# Dressing a helical, arginine-studded surface on a ComF family protein

Let's start with the surface the binder covers. The target is a ComF family protein from Actinomycetes, and the patch in question is mostly helical: greasy side chains, one large aromatic ring, and several arginines that bring positive charge. A binder here has to satisfy both characters at once. Everything that follows, structures and binding outcomes alike, is computed; nothing has been measured at the bench.

Target sequence: MWNASIALKSGELEQMIWRVKKGRWAWGTVFSRVILGFLYDNMEEIDGVDAIIPMPALLPAGADPRTDHARFAIEQAMEQDERGLPFVVDPPLLIKTRATDKMRNTSSAADRRAVSDQLFESLVVPDAERVRGREIMVYDDVFTSGSTLNAVARRLKAAGAAAVYGLTLARQTWR

Starting binder, a 66-residue minibinder: PPEYITEEEFISLMQLMGGRFLEEELKRVVERIKKEKGREVSSDDFLEFVFSDEFEELYERARRRR

Predicted structure:
Amino acid sequence: MWNASIALKSGELEQMIWRVKKGRWAWGTVFSRVILGFLYDNMEEIDGVDAIIPMPALLPAGADPRTDHARFAIEQAMEQDERGLPFVVDPPLLIKTRATDKMRNTSSAADRRAVSDQLFESLVVPDAERVRGREIMVYDDVFTSGSTLNAVARRLKAAGAAAVYGLTLARQTWR
Amino acid sequence: PPEYITEEEFISLMQLMGGRFLEEELKRVVERIKKEKGREVSSDDFLEFVFSDEFEELYERARRRR
């Protein structure tokens, strides 16, 4: 399974992204260019990908929709894309139906597994025909570990996906 | 207080946007912002730069170098 963190090469970049993104949906435009730059540099690696989707989120009632940062960044990337990358946002391939504990707040492998299982239970594939036999890349701003992607991959594969790949701007370092 | 970013962070983030930016051009941008603001470069200053005409010109040159 191919997983990538765009900023993983430099821990300073990961920490900077964490510092600047809080509450600042306008950064979605900057991150969309980062996503496209990375994907354009790796076209051979993603040649088999059938869909690139944002990690689903469940926003609080009344929240600005642009604070769904993964969705907003992918929407901006779709708008700016010049190479026909297979972004899919609406209708969604995968939705989150209830709140879950945040993976970034966990402190142990057992805690991460519990949150991963909670996430898996919160996810729904509305139309299995749109995922069956397909290779799907999931973008999120931050994965804390492989546990988040594992829950998403388990849900998509249960619906018939052939493969699931992860793409992230940064990963939370373990402490 | 503003969230400041270093010159190295500024340059690294620019390079991630998929162009072959010349480092000396990016250093000149950082120094100009510092002079105009009278302080270190903030994350808001970076965001403002990315939406500027100067960015668009620099980005187009960087993309053509690929």
């Amino acid at each position: 399974m191919w997983n990538a963190s765009i900023a993983l090469k430099s821990g300073e970049l990961e920490q900077m992204i964490w510092r600047v993104k809080k509450g600042r949906w306008a950064w979605g435009t900057v991150f969309s260019r980062v996503i496209l730059g990375f994907l354009y540099d790796n076209m051979e690696e993603i040649d088999g990908v059938d869909a690139i989707i944002p990690m689903p989120a469940l926003l609080p009632a009344g929240a600005d929709p642009r604070t769904d940062h993964a969705r907003f960044a992918i929407e901006q990337a779709m708008e700016q894309d010049e190479r026909g990358l297979p972004f899919v946002v609406d209708p969604p391939l995968l939705i989150k139906t209830r709140a879950t504990d945040k993976m970034r707040n966990t402190s142990s492998a057992a805690d991460r597994r519990a949150v991963s299982d909670q996430l898996f239970e919160s996810l729904v594939v509305p139309d299995a025909e749109r995922v069956r036999g397909r290779e799907i890349m999931v973008y999120d701003d931050v994965f804390t570990s492989g546990s988040t992607l594992n829950a998403v991959a388990r849900r998509l594969k249960a619906a018939g996906a052939a493969a699931v790949y992860g793409l992230t701007l940064a990963r939370q370092t373990w402490r | 207080p503003p969230e400041y970013i270093t010159e190295e962070e500024f340059i690294s983030l620019m390079q991630l946007m998929g162009g072959r930016f010349l480092e000396e051009e990016l250093k000149r941008v950082v120094e100009r912002i510092k002079k105009e603001k009278g302080r270190e470069v903030s994350s808001d200053d970076f965001l403002e730069f990315v939406f500027s005409d100067e960015f668009e010109e620099l980005y187009e040159r960087a993309r053509r170098r690929r």

In the starting model, the binder's first helix lays L13 against the target's M16 and W27, while L16 and M17 reach toward V34. Its third helix brings F46, L47 and V50 to the target's A26, W27 and V30. Acidic binder residues sit opposite arginines: E3 and E9 at R19, D44 at R24, E56 at R33. This design is our first incumbent, and each variant is compared with the incumbent of its moment.

## S43->F

We begin on the binder's third helix, where S43 rests against the target's V20. Introduce S43->F and what you get is a predicted decline in binding, so the incumbent stays. The model gives no trustworthy placement for F43, so its contacts can't be read. One possible reason is size: a bulky ring now has to fit where a small side chain sat.

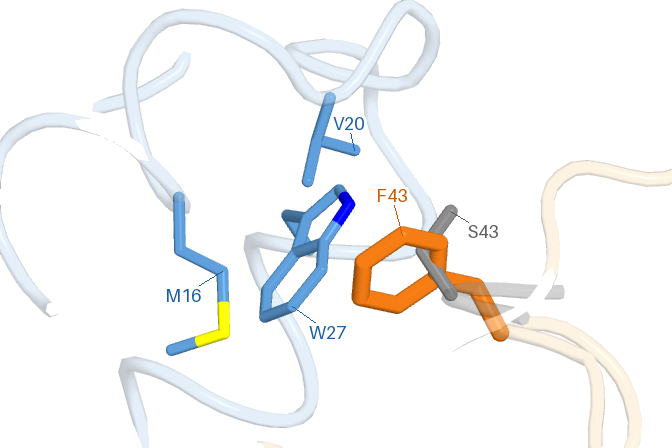
S43->F in close-up, with the old side chain gray, the new one orange, and the target's M16, V20 and W27 blue. Dashes in these pictures mark polar contacts in a single prediction; the discussion ignores those that don't recur across predictions.

## R63->W

Now the fourth helix, where the binder's R63 forms a salt bridge with the target's E82. A change is made to the binder: R63->W. The predicted outcome for binding is a large improvement, and this variant becomes the incumbent. W63 gives up the charge pairing and lies against the target's G37 and Y40 instead. A broad aromatic surface beside a tyrosine plausibly buys more than one salt bridge did.

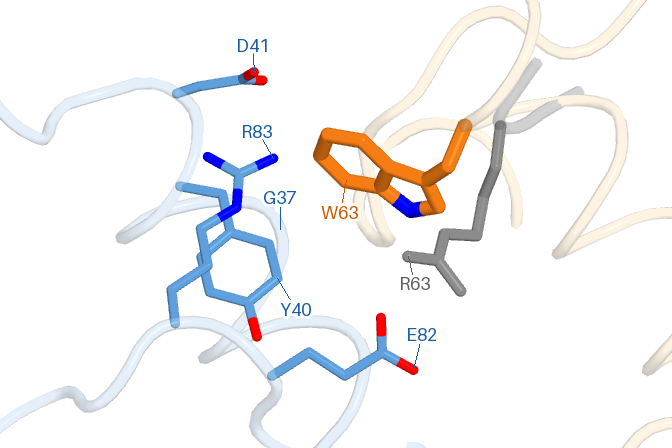
R63->W, shown with the target's G37, Y40, D41, E82 and R83.

## M17->L

Back to the first helix. In the incumbent, M17 packs against the target's R33. Per the run, M17->L appears to compromise binding badly, as a prediction, and the incumbent is kept. L17 has no reliable pose, so there are no contacts to compare. Both side chains are greasy, so greasiness alone isn't the issue; leucine's shorter, branched shape may be.

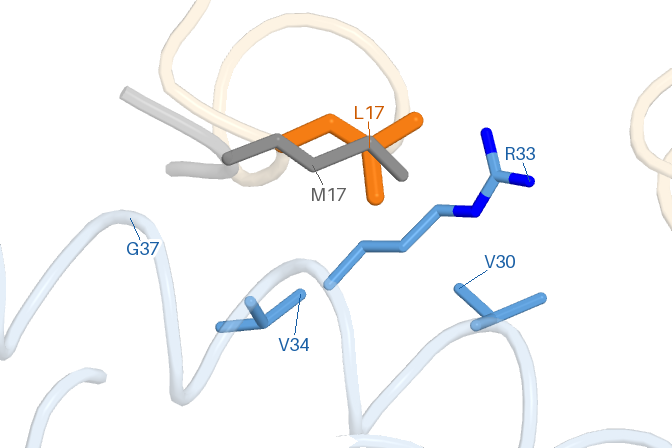
M17->L, shown with the target's V30, R33, V34 and G37.

## E3->D

In the loop at the start of the binder, E3 holds a salt bridge with the target's R19. Due to E3->D, the interaction is undermined, by a plain margin in the prediction; the incumbent stands. Yet D3 still pairs with R19 and packs against it. What disappears is elsewhere: the binder's Y59 no longer packs on R33. Aspartate is one carbon shorter, and that reach may matter, but the surviving salt bridge leaves the result only partly explained.

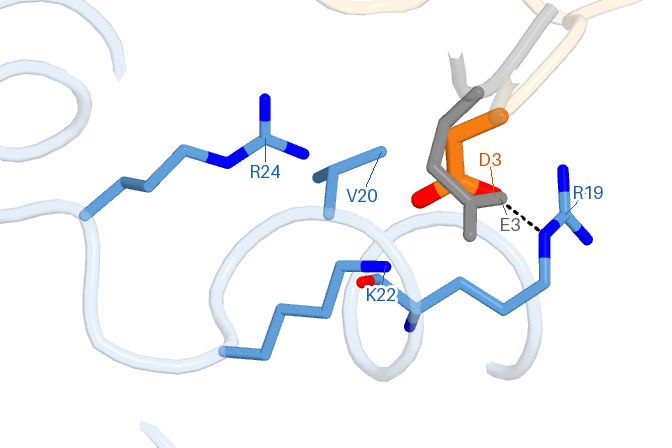
E3->D, shown with the target's R19, V20, K22 and R24.

## G18->A

G18 sits in the loop after the first helix, just grazing the target's G37 and D41. Introduce G18->A and what you get is a large predicted decline in binding, and the incumbent is retained. A18 keeps no steady contact with the target, and the binder's R66 drifts near the target's R83, positive beside positive. That repulsion may contribute, though the contacts don't show how one methyl group leads to it.

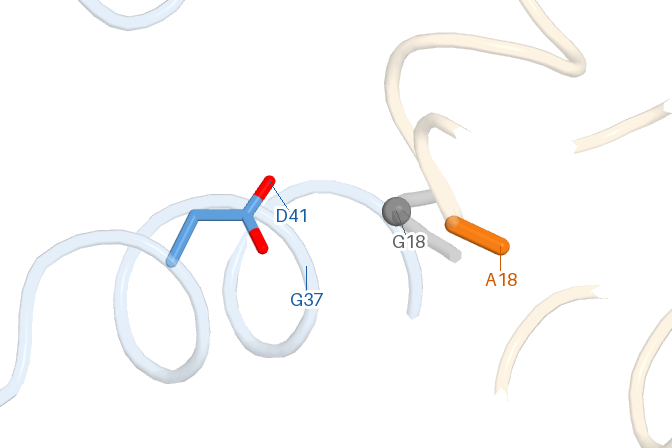
G18->A, shown with the target's G37 and D41.

## V50->L

On the third helix, V50 packs against the target's V30. A change is made to the binder: V50->L. The predicted outcome for binding is a steep decline, so the incumbent holds. L50 still packs on V30, but Y59's contact with R33 is gone. Leucine is only slightly larger than valine; perhaps that extra bulk disturbs the neighboring fit.

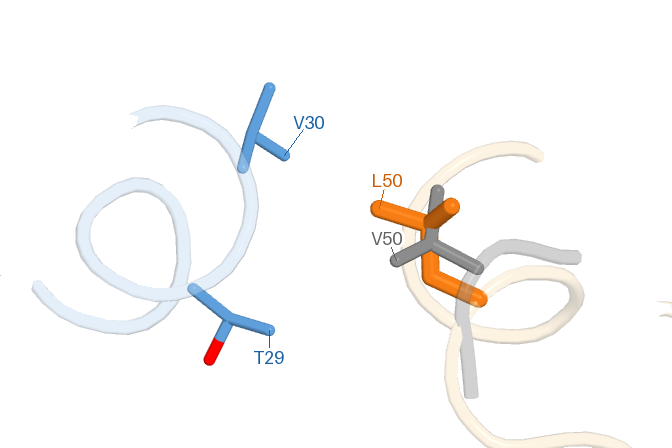
V50->L, shown with the target's T29 and V30.

## L47->M

One turn earlier, L47 packs against the target's A26 and W27. Per the run, L47->M appears to compromise binding, and the predicted loss is large. The incumbent remains. M47 can't be placed with confidence, so the contacts offer no account. Methionine is greasy too, but longer and more flexible, which may suit this spot less well than leucine's compact branch.

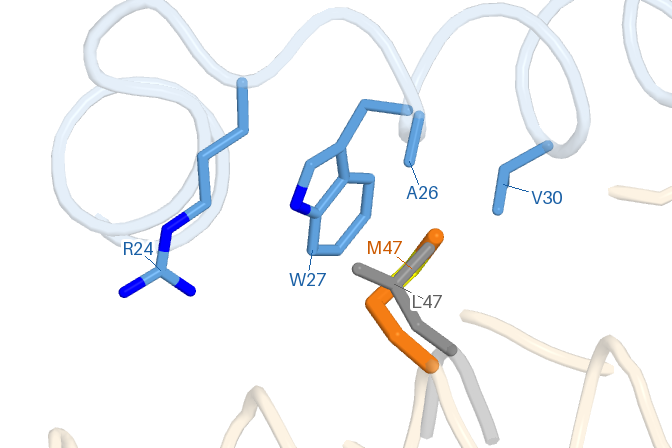
L47->M, shown with the target's R24, A26, W27 and V30.

## Y59->W

We have met Y59 already: on the fourth helix, it packs against the target's R33. Due to Y59->W, the interaction is undermined in the prediction, plainly though not drastically, and the incumbent is unchanged. W59 only grazes R33, and the nearby W63 loses its packing on G37. The larger ring system may crowd this corner, so more aromatic surface isn't automatically more contact.

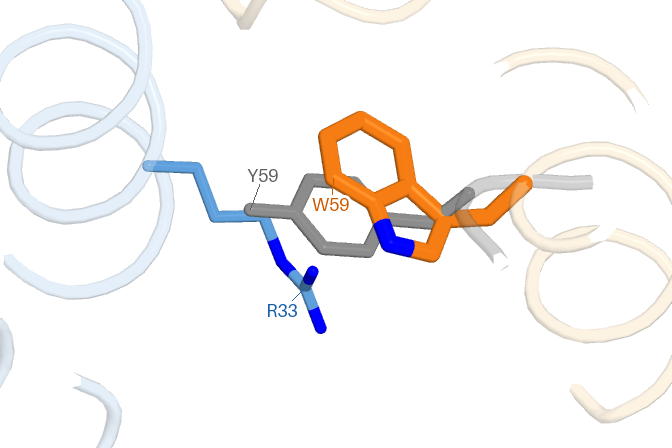
Y59->W, shown with the target's R33.

## R66->A

At the very end of the binder, R66 forms a salt bridge with the target's D41. Introduce R66->A and what you get is no real shift in predicted binding; the incumbent keeps its place. A66 has no steady contact with the target, so the charge pairing vanishes at almost no predicted cost. Presumably this salt bridge, out at the chain's end, contributes little.

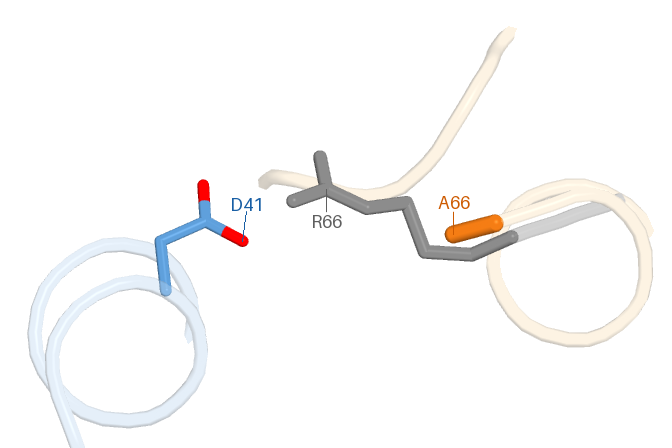
R66->A, shown with the target's D41.

## F46->M

F46, on the third helix, packs against both W27 and V30 of the target. A change is made to the binder: F46->M. The predicted outcome for binding is a decline, and the incumbent stays. M46 keeps W27 but loses V30, while the binder's S43 picks up a hydrogen bond to R24. That gain evidently doesn't compensate. Losing the aromatic ring, and with it some greasy coverage, is the likely reason.

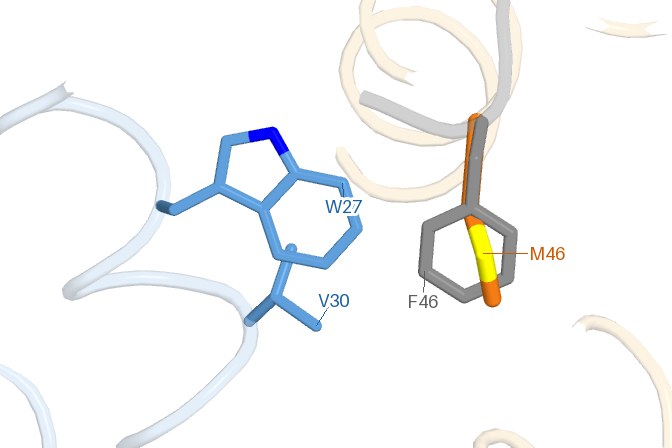
F46->M, shown with the target's W27 and V30.

## L16->M

L16, on the first helix, packs against the target's L13 and V34. Per the run, L16->M appears to compromise binding severely, again as a prediction, so the incumbent stands. Here is a useful puzzle: M16 keeps both contacts and adds the target's I6. Meanwhile the binder's R66 comes close to R83, like charge near like. That may hurt, but the listed contacts don't fully explain so large a drop.

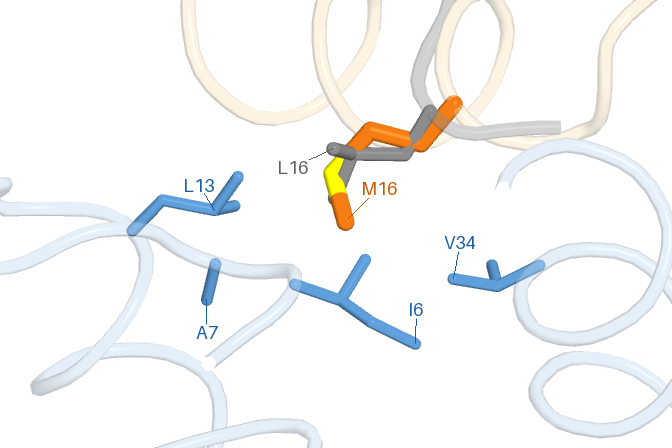
L16->M, shown with the target's I6, A7, L13 and V34.

## G18->T

We return to the loop glycine that grazes G37 and D41. Due to G18->T, the interaction is undermined, heavily so in the prediction, and the incumbent is kept. T18 has no steady contact with the target. Around it, partners swap: the binder's R20 takes over the salt bridge with D41 from R66, and S43 gains a hydrogen bond to R24. Charge pairing is preserved overall, so the contacts leave the loss unexplained.

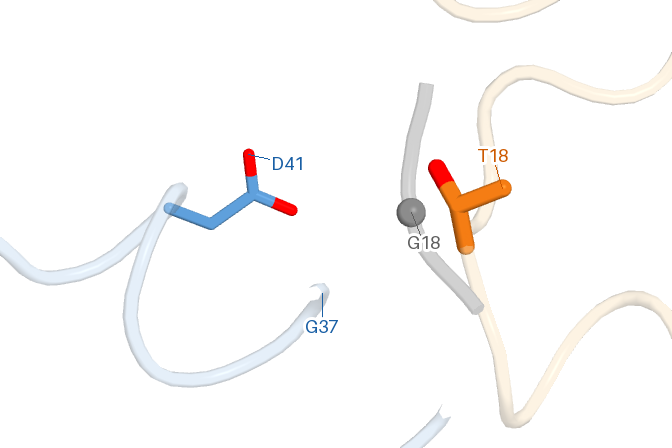
G18->T, shown with the target's G37 and D41.

## L47->Y

L47 comes up again, still packed on the target's A26 and W27. Introduce L47->Y and what you get is a large predicted decline in binding; the incumbent remains. Y47, like M47 before it, has no dependable pose. Tyrosine is bulkier and carries a polar hydroxyl, either of which could sit badly in a greasy spot.

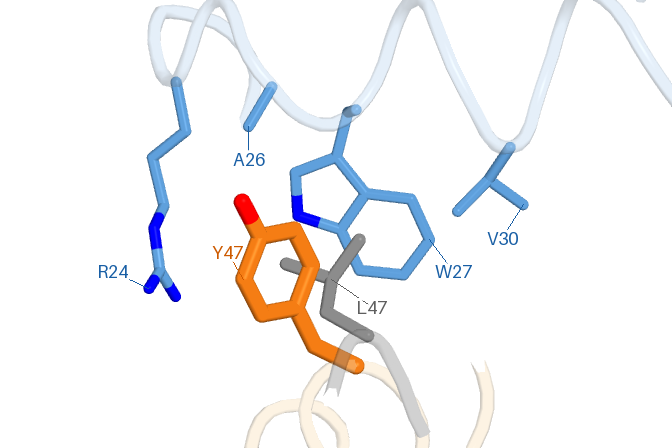
L47->Y, shown with the target's R24, A26, W27 and V30.

## L13->Y

On the first helix, the binder's L13 packs against the target's M16 and W27. A change is made to the binder: L13->Y. The predicted outcome for binding is a severe decline, and the incumbent holds. Y13 has no confident placement either. The same inference applies: a larger, partly polar side chain may not fit where a compact greasy one did.

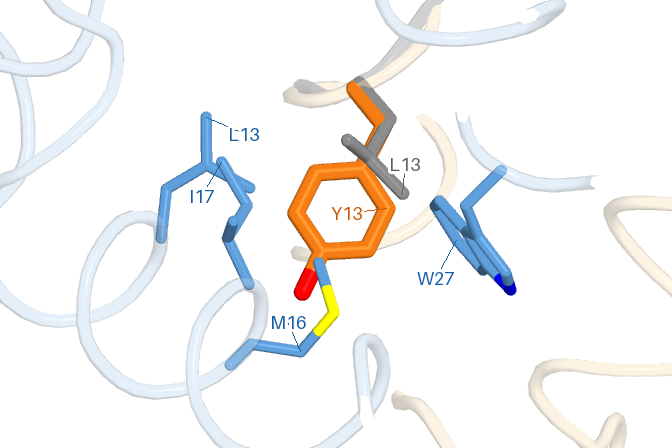
L13->Y, with the variant laid onto the earlier design's pose, shown with the target's L13, M16, I17 and W27.

## F51->Q

Further along the third helix, F51 packs against the target's T29. Per the run, F51->Q appears to boost binding, a plain predicted improvement, and this variant becomes the new incumbent. Curiously, Q51 touches T29 less than F51 did. S43 gains a hydrogen bond to R24, but that also appeared in losing variants, so it can't be the whole story. A polar side chain may simply suit the neighborhood of a polar threonine better than a greasy ring.

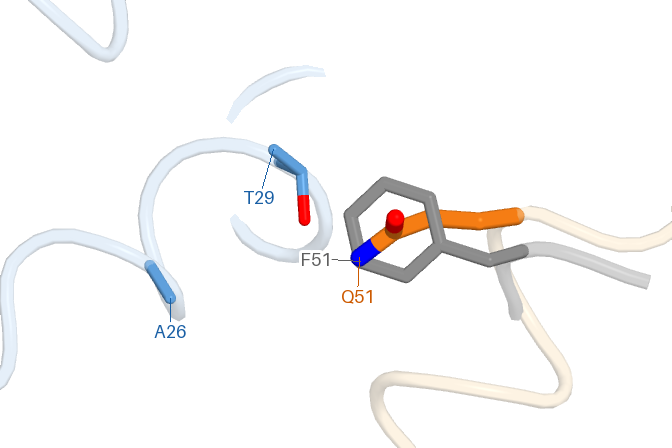
F51->Q, shown with the target's A26 and T29.

## M17->L, with Q51 in place

The same replacement now meets a different background; M17 still packs against the target's R33. Due to M17->L, the interaction is undermined, once more by a large predicted margin, and the incumbent stays. This time L17 is placed, and it does touch R33. But V50 loses V30, and Y59 loses R33. Leucine's different shape may not support the surrounding packing as methionine does.

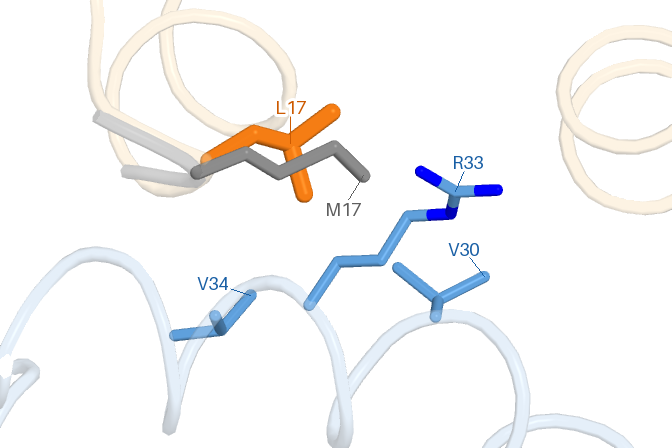
M17->L on the Q51 background, shown with the target's V30, R33 and V34.

## Y59->F

Y59 again packs against the target's R33. Introduce Y59->F and what you get is a large predicted decline in binding, so the incumbent is retained. F59 merely grazes R33, and V50 loses its contact with V30. The two side chains differ by a single hydroxyl, so that polar group seems to matter, although no hydrogen bond to the target is seen.

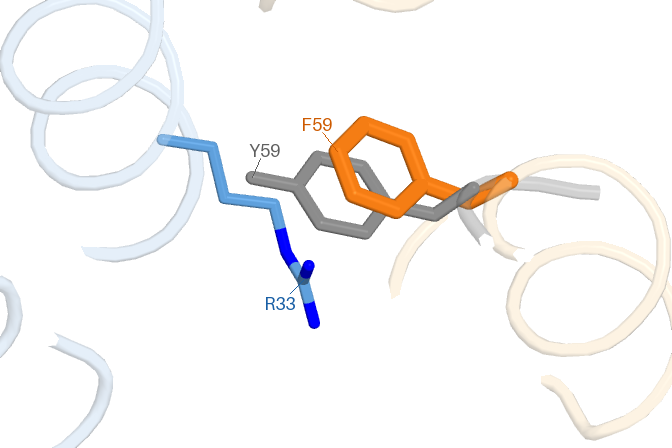
Y59->F, shown with the target's R33.

## G18->R

One more visit to the glycine beside G37 and D41. A change is made to the binder: G18->R. The predicted outcome for binding is essentially no change, and the incumbent is kept. R18 packs on G37 and F38 and forms a salt bridge with D41; E3 gains V20, while S43 loses W27. The new contacts may offset whatever replacing glycine costs.

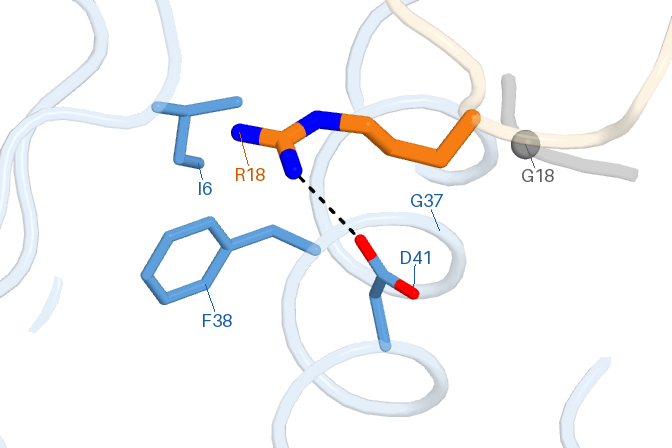
G18->R, shown with the target's I6, G37, F38 and D41.

## The design that stands

The overall best is the starting binder carrying R63->W and F51->Q. It is predicted to bind far better than the start, with a confidently modelled interface.

Final binder: PPEYITEEEFISLMQLMGGRFLEEELKRVVERIKKEKGREVSSDDFLEFVQSDEFEELYERAWRRR

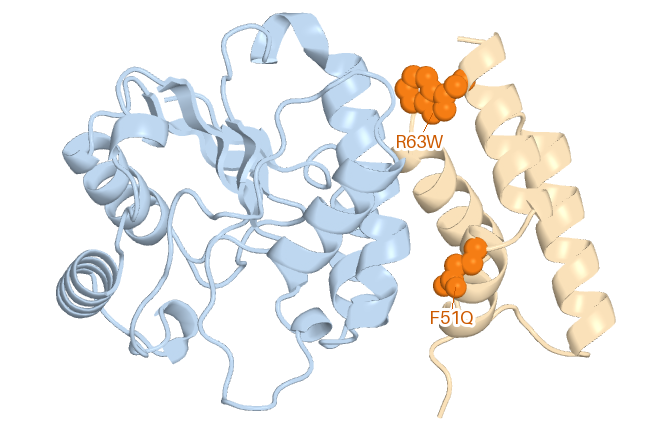
The whole final complex, target pale blue and binder pale orange, with the side chains that differ from the start as orange spheres.

## What this target wants from a binder

The predictions favor a compact, greasy core facing the target's M16, A26, W27 and V30. Leucine is preferred at binder positions 13, 16 and 47, valine at 50, and phenylalanine at 46. Methionine is preferred at 17, where leucine fails on two backgrounds. Near-identical greasy swaps in this core are expected to be costly, even when contacts survive.

Around R33, the predictions favor tyrosine at 59, neither larger nor stripped of its hydroxyl. Beside G37 and Y40, tryptophan at 63 gives the largest predicted gain. Near T29, glutamine at 51 beats phenylalanine, for reasons only partly visible.

The target's arginines call for acidic partners. Glutamate outdoes aspartate at position 3, facing R19; E9, D44 and E56 look well matched to their arginines but were never varied. The salt bridge from R66 to D41 seems dispensable.

What to avoid: a bulky ring at 43, and alanine or threonine at 18, where glycine serves well and arginine is tolerated. Be wary, too, of binder arginines drifting toward R83, which accompanies two large predicted losses without being proved their cause.